Interviewer: The target is a cytochrome c domain-containing protein from Methylophilaceae, possibly just one domain of it: MNGAPKFQNNRDWASIIKEGKIHVIAEAYNGVRKMPAKGGKPDLTLEDFSGALIYMVNASGGNWSTPTEQEYIKIKNKLSKLSSKK

The starting nanobody, numbered sequentially along its chain, is: QVQLVESGGGLVQAGGSLRLSCAASGFTSPIFSMHWYRQAPGKEREWVAAIIVVNGRTHYADSVKGRFTISRDNAKNTVYLQMNSLKPEDTAVYYCNVDSLRSSLTFTDYWGQGTQVTVSA

In silico complex, binder last:
Amino acid sequence: MNGAPKFQNNRDWASIIKEGKIHVIAEAYNGVRKMPAKGGKPDLTLEDFSGALIYMVNASGGNWSTPTEQEYIKIKNKLSKLSSKK
Amino acid sequence: QVQLVESGGGLVQAGGSLRLSCAASGFTSPIFSMHWYRQAPGKEREWVAAIIVVNGRTHYADSVKGRFTISRDNAKNTVYLQMNSLKPEDTAVYYCNVDSLRSSLTFTDYWGQGTQVTVSA
Repeated sequence: MNGAPKFQNNRDWASIIKEGKIHVIAEAYNGVRKMPAKGGKPDLTLEDFSGALIYMVNASGGNWSTPTEQEYIKIKNKLSKLSSKK
Repeated sequence: QVQLVESGGGLVQAGGSLRLSCAASGFTSPIFSMHWYRQAPGKEREWVAAIIVVNGRTHYADSVKGRFTISRDNAKNTVYLQMNSLKPEDTAVYYCNVDSLRSSLTFTDYWGQGTQVTVSA
């Protein structure tokens, strides 16, 4: 099984799906945008990242739809809070 | 075991074309994106093009936009780089790079061994 649970954060996709679309997208995107760019590689938009993550989640047993405009507002709000932390 | 096998490099005259291929196999985690990078002698490795697996959206470095086209074959996990209107400045080793998203929500990338492209004046 792709992404089988047993390493780093001690999570599996079932546990990740249970955390909810908004939380997971915000946390994962926050982690990605803090990584150093490699060789001029372009930054992903939140929308592109969300689509790819949802695809992976649905391939692993989830049933998430594309975020609505209201869901993106909630994701952006959570990202703002994560960015100000520390 | 993950393998990335590049092919299609060679010697070509300026203005010519080449098509690079990268066959990806052995992945146990979903592939997020596939990329081409290049490294000319004495230079840092630079990003060339990307394709996002789920939606097929493509991105290009300014130096190759309009001349190069990245594409992939979903059925075979193979990414291509069609390189047209080649210039001597495109001479480099071209590397395939694949980003995979793990269940820890951490990206892990993989690299091929590279294929040489030489563009003569």

What is the site like?

Designer: Target helices supply hydrophobic residues such as Trp13, Val32, Phe49 and Met56, alongside acidic Asp48. A loop contributes Met35 and the stretch from Lys38 to Thr45. All structures and binding changes here are computed by a model, not measured. It cannot place the starting nanobody with confidence.

Interviewer: What does Asn55Thr + Ser103Pro do to the binder?

Designer: The pair is predicted to be harmless, with no real gain. Thr55 in CDR2 grazes target Asp48, and Pro103 in CDR3 rests against target Phe7 and Trp13. These contacts bring no clear advantage, so the start remains the running best.

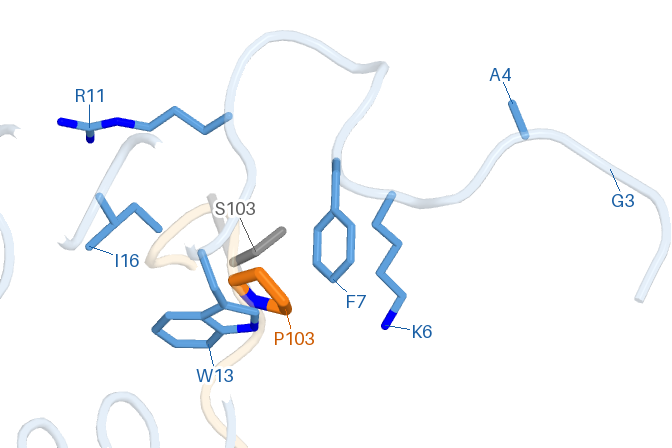
Ser103Pro is shown near target Phe7 and Trp13, with the old side chain gray, the new one orange and target residues blue. The close-ups each come from a single predicted structure, whose polar contacts are dashed; a bond that most other predictions lack is treated as absent in the text.

Interviewer: And Thr28Lys + Phe107Ile?

Designer: Predicted affinity is about the same. These substitutions add a charge to CDR1 and shrink a CDR3 side chain, but the placement stays too uncertain to interpret. Neither is kept.

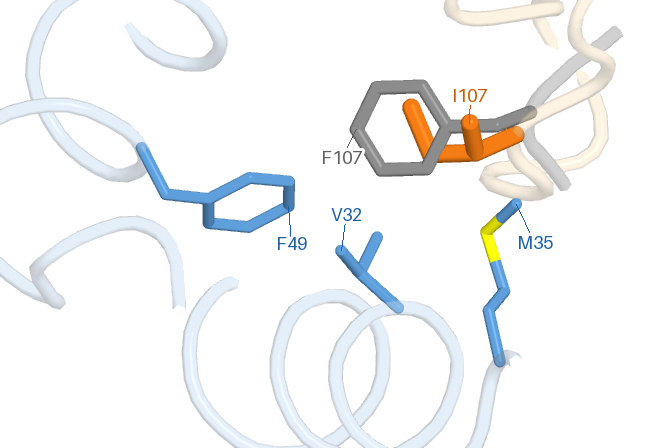
Phe107Ile is shown with target Val32, Met35 and Phe49.

Interviewer: What about Leu105Ala?

Designer: That variant is less likely to bind, by the model, and is dropped. It trims a hydrophobic side chain in CDR3, but without a reliable placement, contacts cannot explain the loss.

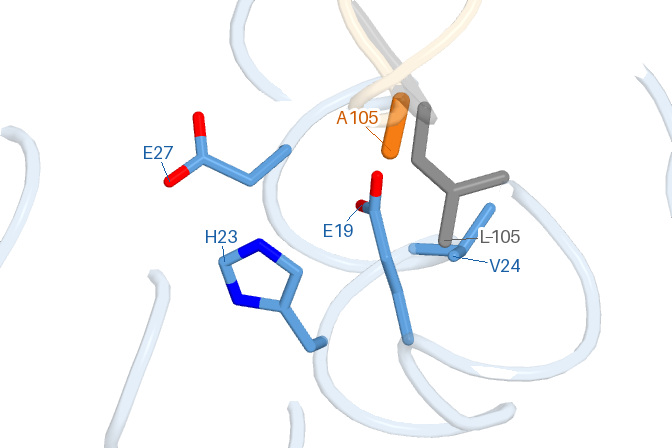
Leu105Ala is shown near target His23, Val24 and Glu27, with the old binder overlaid on the new pose.

Interviewer: How does Asn55Thr + Arg57Ile + Asp99Leu + Ser103Pro fare?

Designer: It is expected to be a stronger binder and becomes the running best. The nanobody now has a defined placement. In CDR2, Thr55 meets target Ala52 and Ile57 meets target Asp48. In CDR3, Leu99 lies against target Val32 and Met35, and Pro103 against target Asp12 and Trp13.

The substitutions at 55 and 103 made little difference by themselves, which points to 57, 99 or the combination. Leucine plausibly suits its hydrophobic neighbors better than aspartate, whose charge is costly to bury, but no variant isolates it.

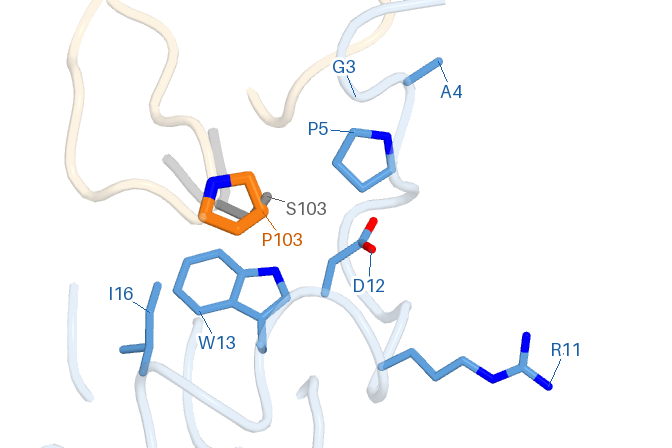
Ser103Pro is shown with target Pro5, Asp12 and Trp13.

Interviewer: What happens with Ser29Asp + Phe32Leu in CDR1?

Designer: Predicted affinity is lower, so both are discarded. Binder Ser29 has no consistent partner, whereas Phe32 covers target Phe49, Ala52 and Met56. After the change, the placement becomes uncertain. Losing the ring could explain that, though the added charge may contribute.

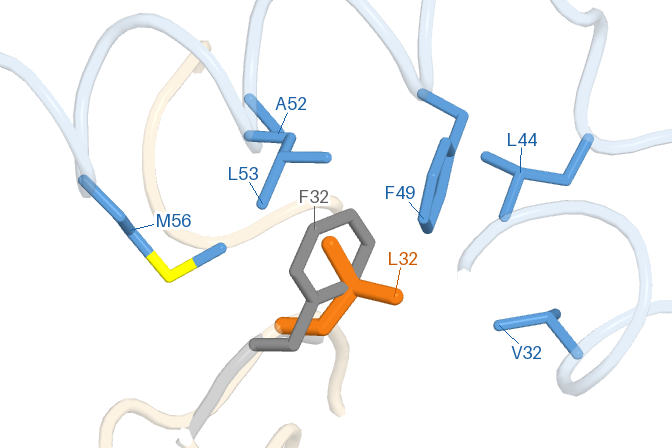
Phe32Leu is shown among target Phe49, Ala52, Leu53 and Met56.

Interviewer: And Ser104Asn in CDR3?

Designer: The model predicts it to be harmless, but no improvement, and it is not kept. Binder Ser104 only brushes target Ile16, and asparagine finds no lasting partner, suggesting a peripheral position. Framework Arg45 also loses contact with target Lys38, at little apparent cost.

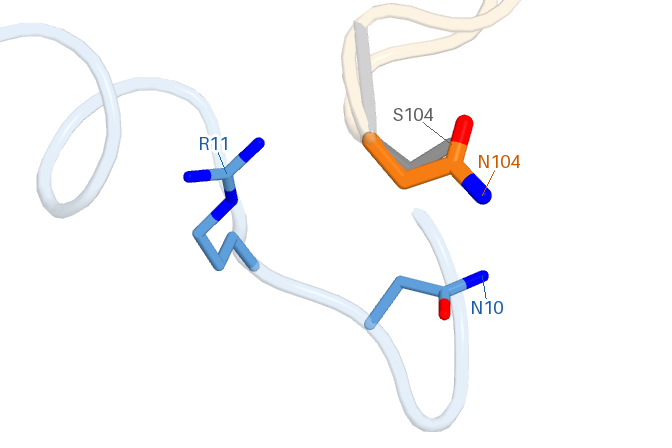
Ser104Asn is shown beside target Asn10 and Arg11.

Interviewer: What about Pro103Ile + Phe107Ile?

Designer: This variant is far less likely to bind, by the model, and is dropped. In the running best, Pro103 touches target Asp12 and Trp13, while Phe107 spans target Ala28, Val32, Met35 and Phe49. With the isoleucines, no dependable placement remains. The smaller, branched side chain may fail to fill the space at 107, but the two effects cannot be separated.

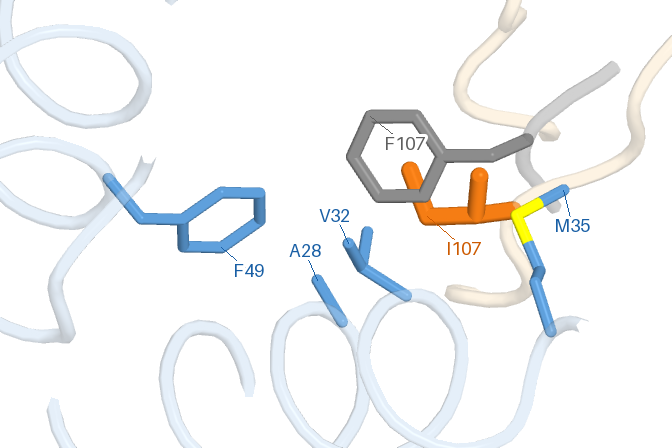
Phe107Ile is shown with target Ala28, Val32, Met35 and Phe49.

Interviewer: What does Thr55Ala do?

Designer: Predicted affinity hardly moves, and threonine stays. Alanine gives up the contact with target Ala52. Elsewhere, binder His59 loses a hydrogen bond to target Asp48 and other contacts lapse, while binder Phe32 and His35 reach target Leu44 and Lys41. Those changes may offset one another.

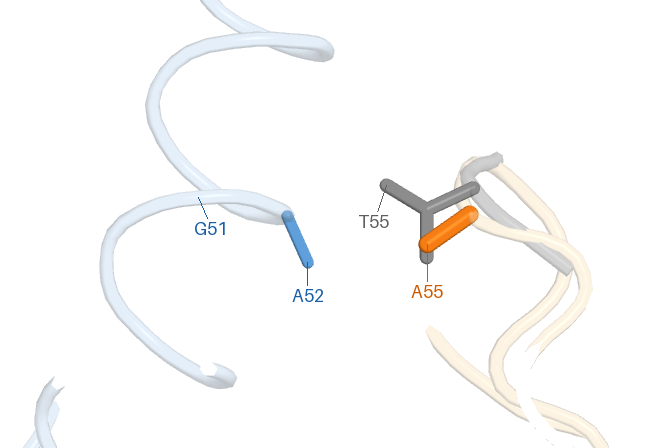
Thr55Ala is shown near target Gly51 and Ala52.

Interviewer: How about Ile52Tyr + Pro103Ser?

Designer: The pair is predicted to be helpful and gives a new running best. In CDR2, Tyr52 keeps isoleucine's contacts with target Leu44 and Asp48 and extends to Phe49 and Ala52. The restored Ser103 trades contact with target Trp13 for a hydrogen bond to Asp12, and binder Phe32 gains target Leu53. Broader coverage by the tyrosine ring is a plausible reason, although serine may share the credit.

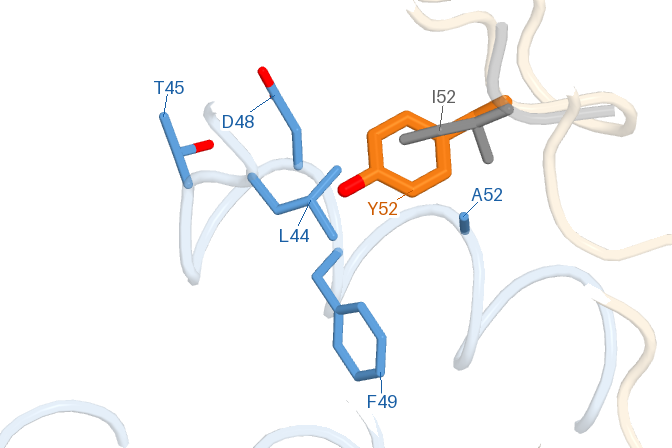
Ile52Tyr is shown with target Leu44, Asp48, Phe49 and Ala52.

Interviewer: And Phe32Tyr?

Designer: It is expected to be a weaker binder, so phenylalanine stays. The ring keeps target Phe49 and gains Leu44, but leaves Ala52, Leu53 and Met56. The nanobody repositions, and its His35, Arg45 and Trp47 lose their contacts with target Pro42, Lys38 and Asp43, although His35 picks up Lys41. The added hydroxyl probably fits poorly in this hydrophobic patch.

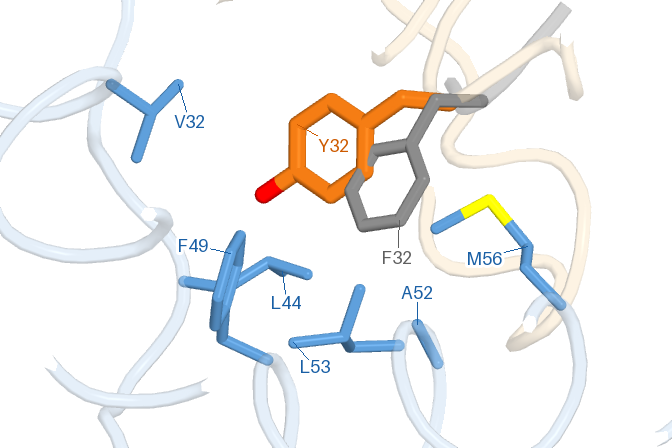
Phe32Tyr is shown among target Leu44, Phe49, Ala52, Leu53 and Met56.

Interviewer: What comes of Ala50Leu in CDR2?

Designer: Predicted affinity is higher, making this the running best. Alanine has no regular partner, while leucine just reaches target Pro42, Asp43 and Leu44, perhaps filling a gap beside that loop. Binder Asp109 also gains a salt bridge to target Lys38. Binder His59 now leans on target Asp43 instead of hydrogen bonding to its backbone, and packs less against Asp48. The benefit may therefore be partly indirect.

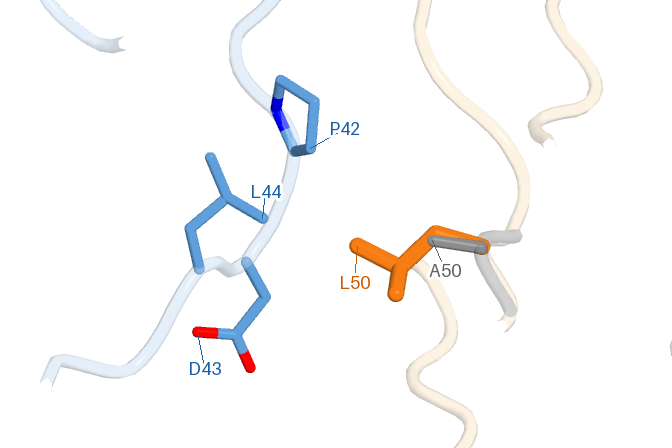
Ala50Leu is shown beside target Pro42, Asp43 and Leu44.

Interviewer: What about Tyr52Phe + Leu105Asp?

Designer: Together they are predicted to be very harmful, and neither is kept. Phe52 touches the same target residues as tyrosine. Leu105, however, sits against target Ile16 and Val24, whereas Asp105 ends up beside target Glu27. Lost hydrophobic contact and repulsion between negative charges are the likeliest causes, though the missing hydroxyl at 52 could matter too.

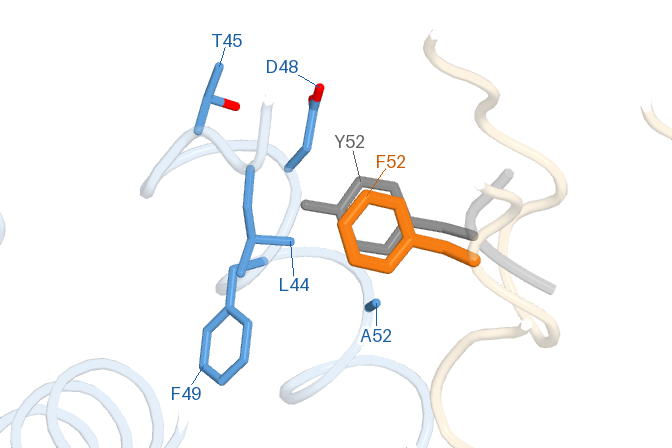
Tyr52Phe is shown with target Leu44, Asp48, Phe49 and Ala52.

Interviewer: And Leu105Ala on the present running best?

Designer: Here the variant is more likely to bind, by the model, and it is carried forward. In place of leucine's contacts with target Ile16 and Val24, alanine lightly touches those two plus Trp13 and Ala28. Binder Leu101 gains target Leu53, and binder Tyr52 swaps packing against target Leu44 for a hydrogen bond to its backbone.

A smaller side chain may let CDR3 settle closer. The same substitution was predicted to hurt the starting design, so its value appears to depend on the surrounding interface.

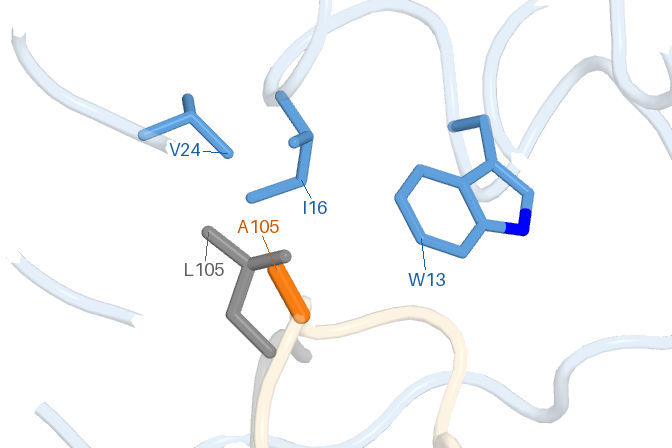
Leu105Ala is shown with target Trp13, Ile16 and Val24.

Interviewer: How does His59Tyr in CDR2 fare?

Designer: Predicted affinity falls, and histidine is retained. His59 touches target Asp43 and Thr45 and hydrogen bonds to Asp48. Tyrosine bonds to both Thr45 and Asp48 and touches Leu44, which looks attractive locally. However, binder His35 and Trp47 lose target Pro42 and Asp43, and binder Tyr52 loses its backbone hydrogen bond. The larger ring seems to disturb the fit along the loop.

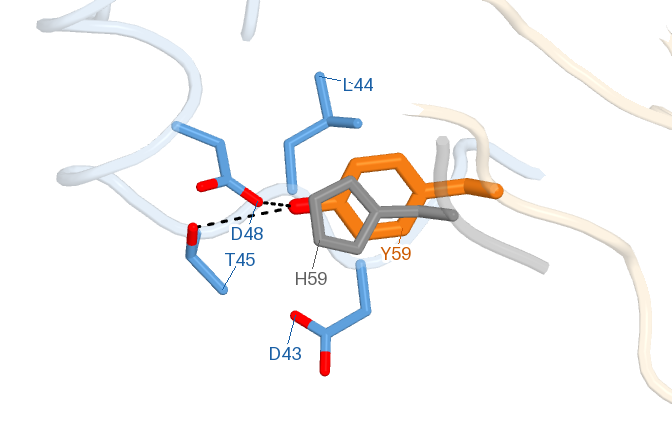
His59Tyr is shown with target Asp43, Leu44, Thr45 and Asp48.

Interviewer: What about Ser103Arg + Ser104Phe?

Designer: The result is expected to be a weaker binder and is set aside. Binder Ser103 now lies against target Trp13, but arginine finds no stable contact. Phe104 meets target Arg11 instead of brushing Ile16. Bulk may suit this part of CDR3 poorly, though neither substitution can be singled out.

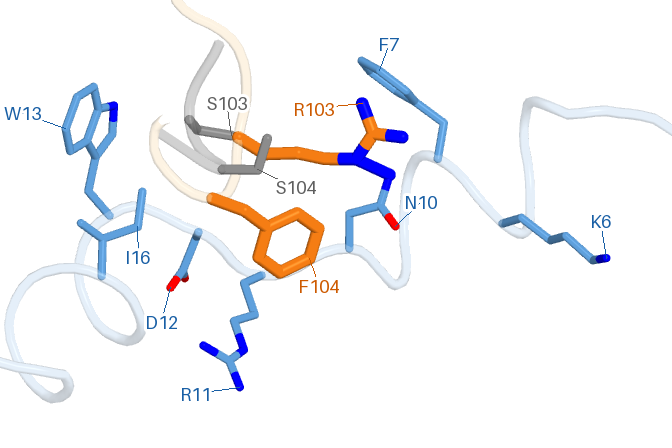
Ser103Arg + Ser104Phe is shown near target Arg11, Trp13 and Ile16.

Interviewer: And Phe107Trp?

Designer: Predicted affinity is far lower, so phenylalanine stays. Tryptophan retains target Ala28, Val32 and Phe49, adds Gly31 and Met35, and hydrogen bonds to the Ala28 backbone. But the nanobody moves: its Trp47 loses target Asp43, and its Tyr52 loses both target Asp48 and the bond to Leu44. The bigger ring probably gains local contacts by prying the rest of the interface out of position.

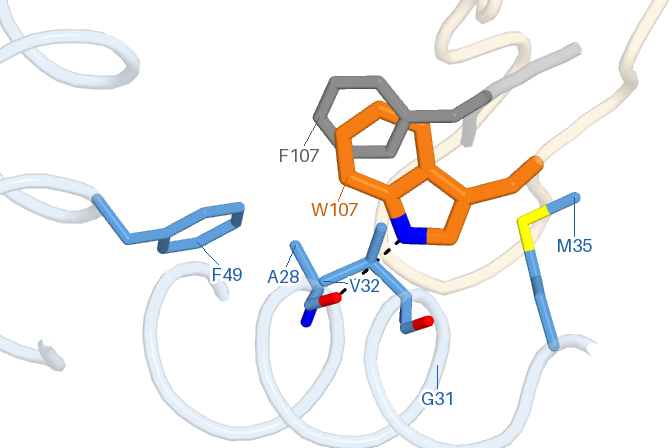
Phe107Trp is shown among target Ala28, Gly31, Val32, Met35 and Phe49.

Interviewer: Which design is best overall?

Designer: It carries Ala50Leu + Ile52Tyr + Asn55Thr + Arg57Ile + Asp99Leu + Leu105Ala, with position 103 back at serine. It is far more likely to bind than the start, by the model, although its predicted interface is only moderately confident.

Its sequence is: QVQLVESGGGLVQAGGSLRLSCAASGFTSPIFSMHWYRQAPGKEREWVALIYVVTGITHYADSVKGRFTISRDNAKNTVYLQMNSLKPEDTAVYYCNVLSLRSSATFTDYWGQGTQVTVSA

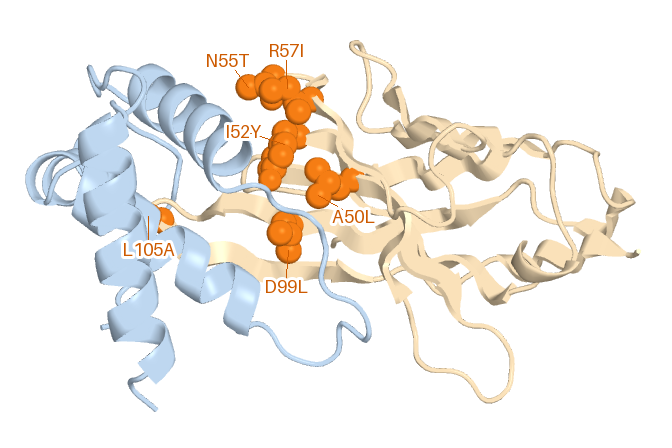
The whole complex is shown with the target pale blue, the binder pale orange and side chains that differ from the start as orange spheres.

Interviewer: What does this target want from a binder?

Designer: The predictions favor closely fitted hydrophobic side chains over the helices. Binder Phe32 and Phe107 both meet target Phe49, and phenylalanine is the preferred size and chemistry among those tried. Binder Leu99 covers target Val32 and Met35, while Leu101 covers target Trp13, Leu53 and Met56.

Along the target's loop and Asp48, they favor leucine at binder position 50, tyrosine at 52 and histidine at 59, the latter two supplying hydrogen bonds. Binder Ile57, Trp47 and His35 add packing, and Asp109 pairs with target Lys38. Once this interface is established, small residues suit positions 103 to 105.

They argue against a hydroxyl on the ring at 32, larger rings at 59 or 107 and, less certainly, a negative charge at 105 near target Glu27. Extra contacts at one position are not favored when they cost the fit elsewhere.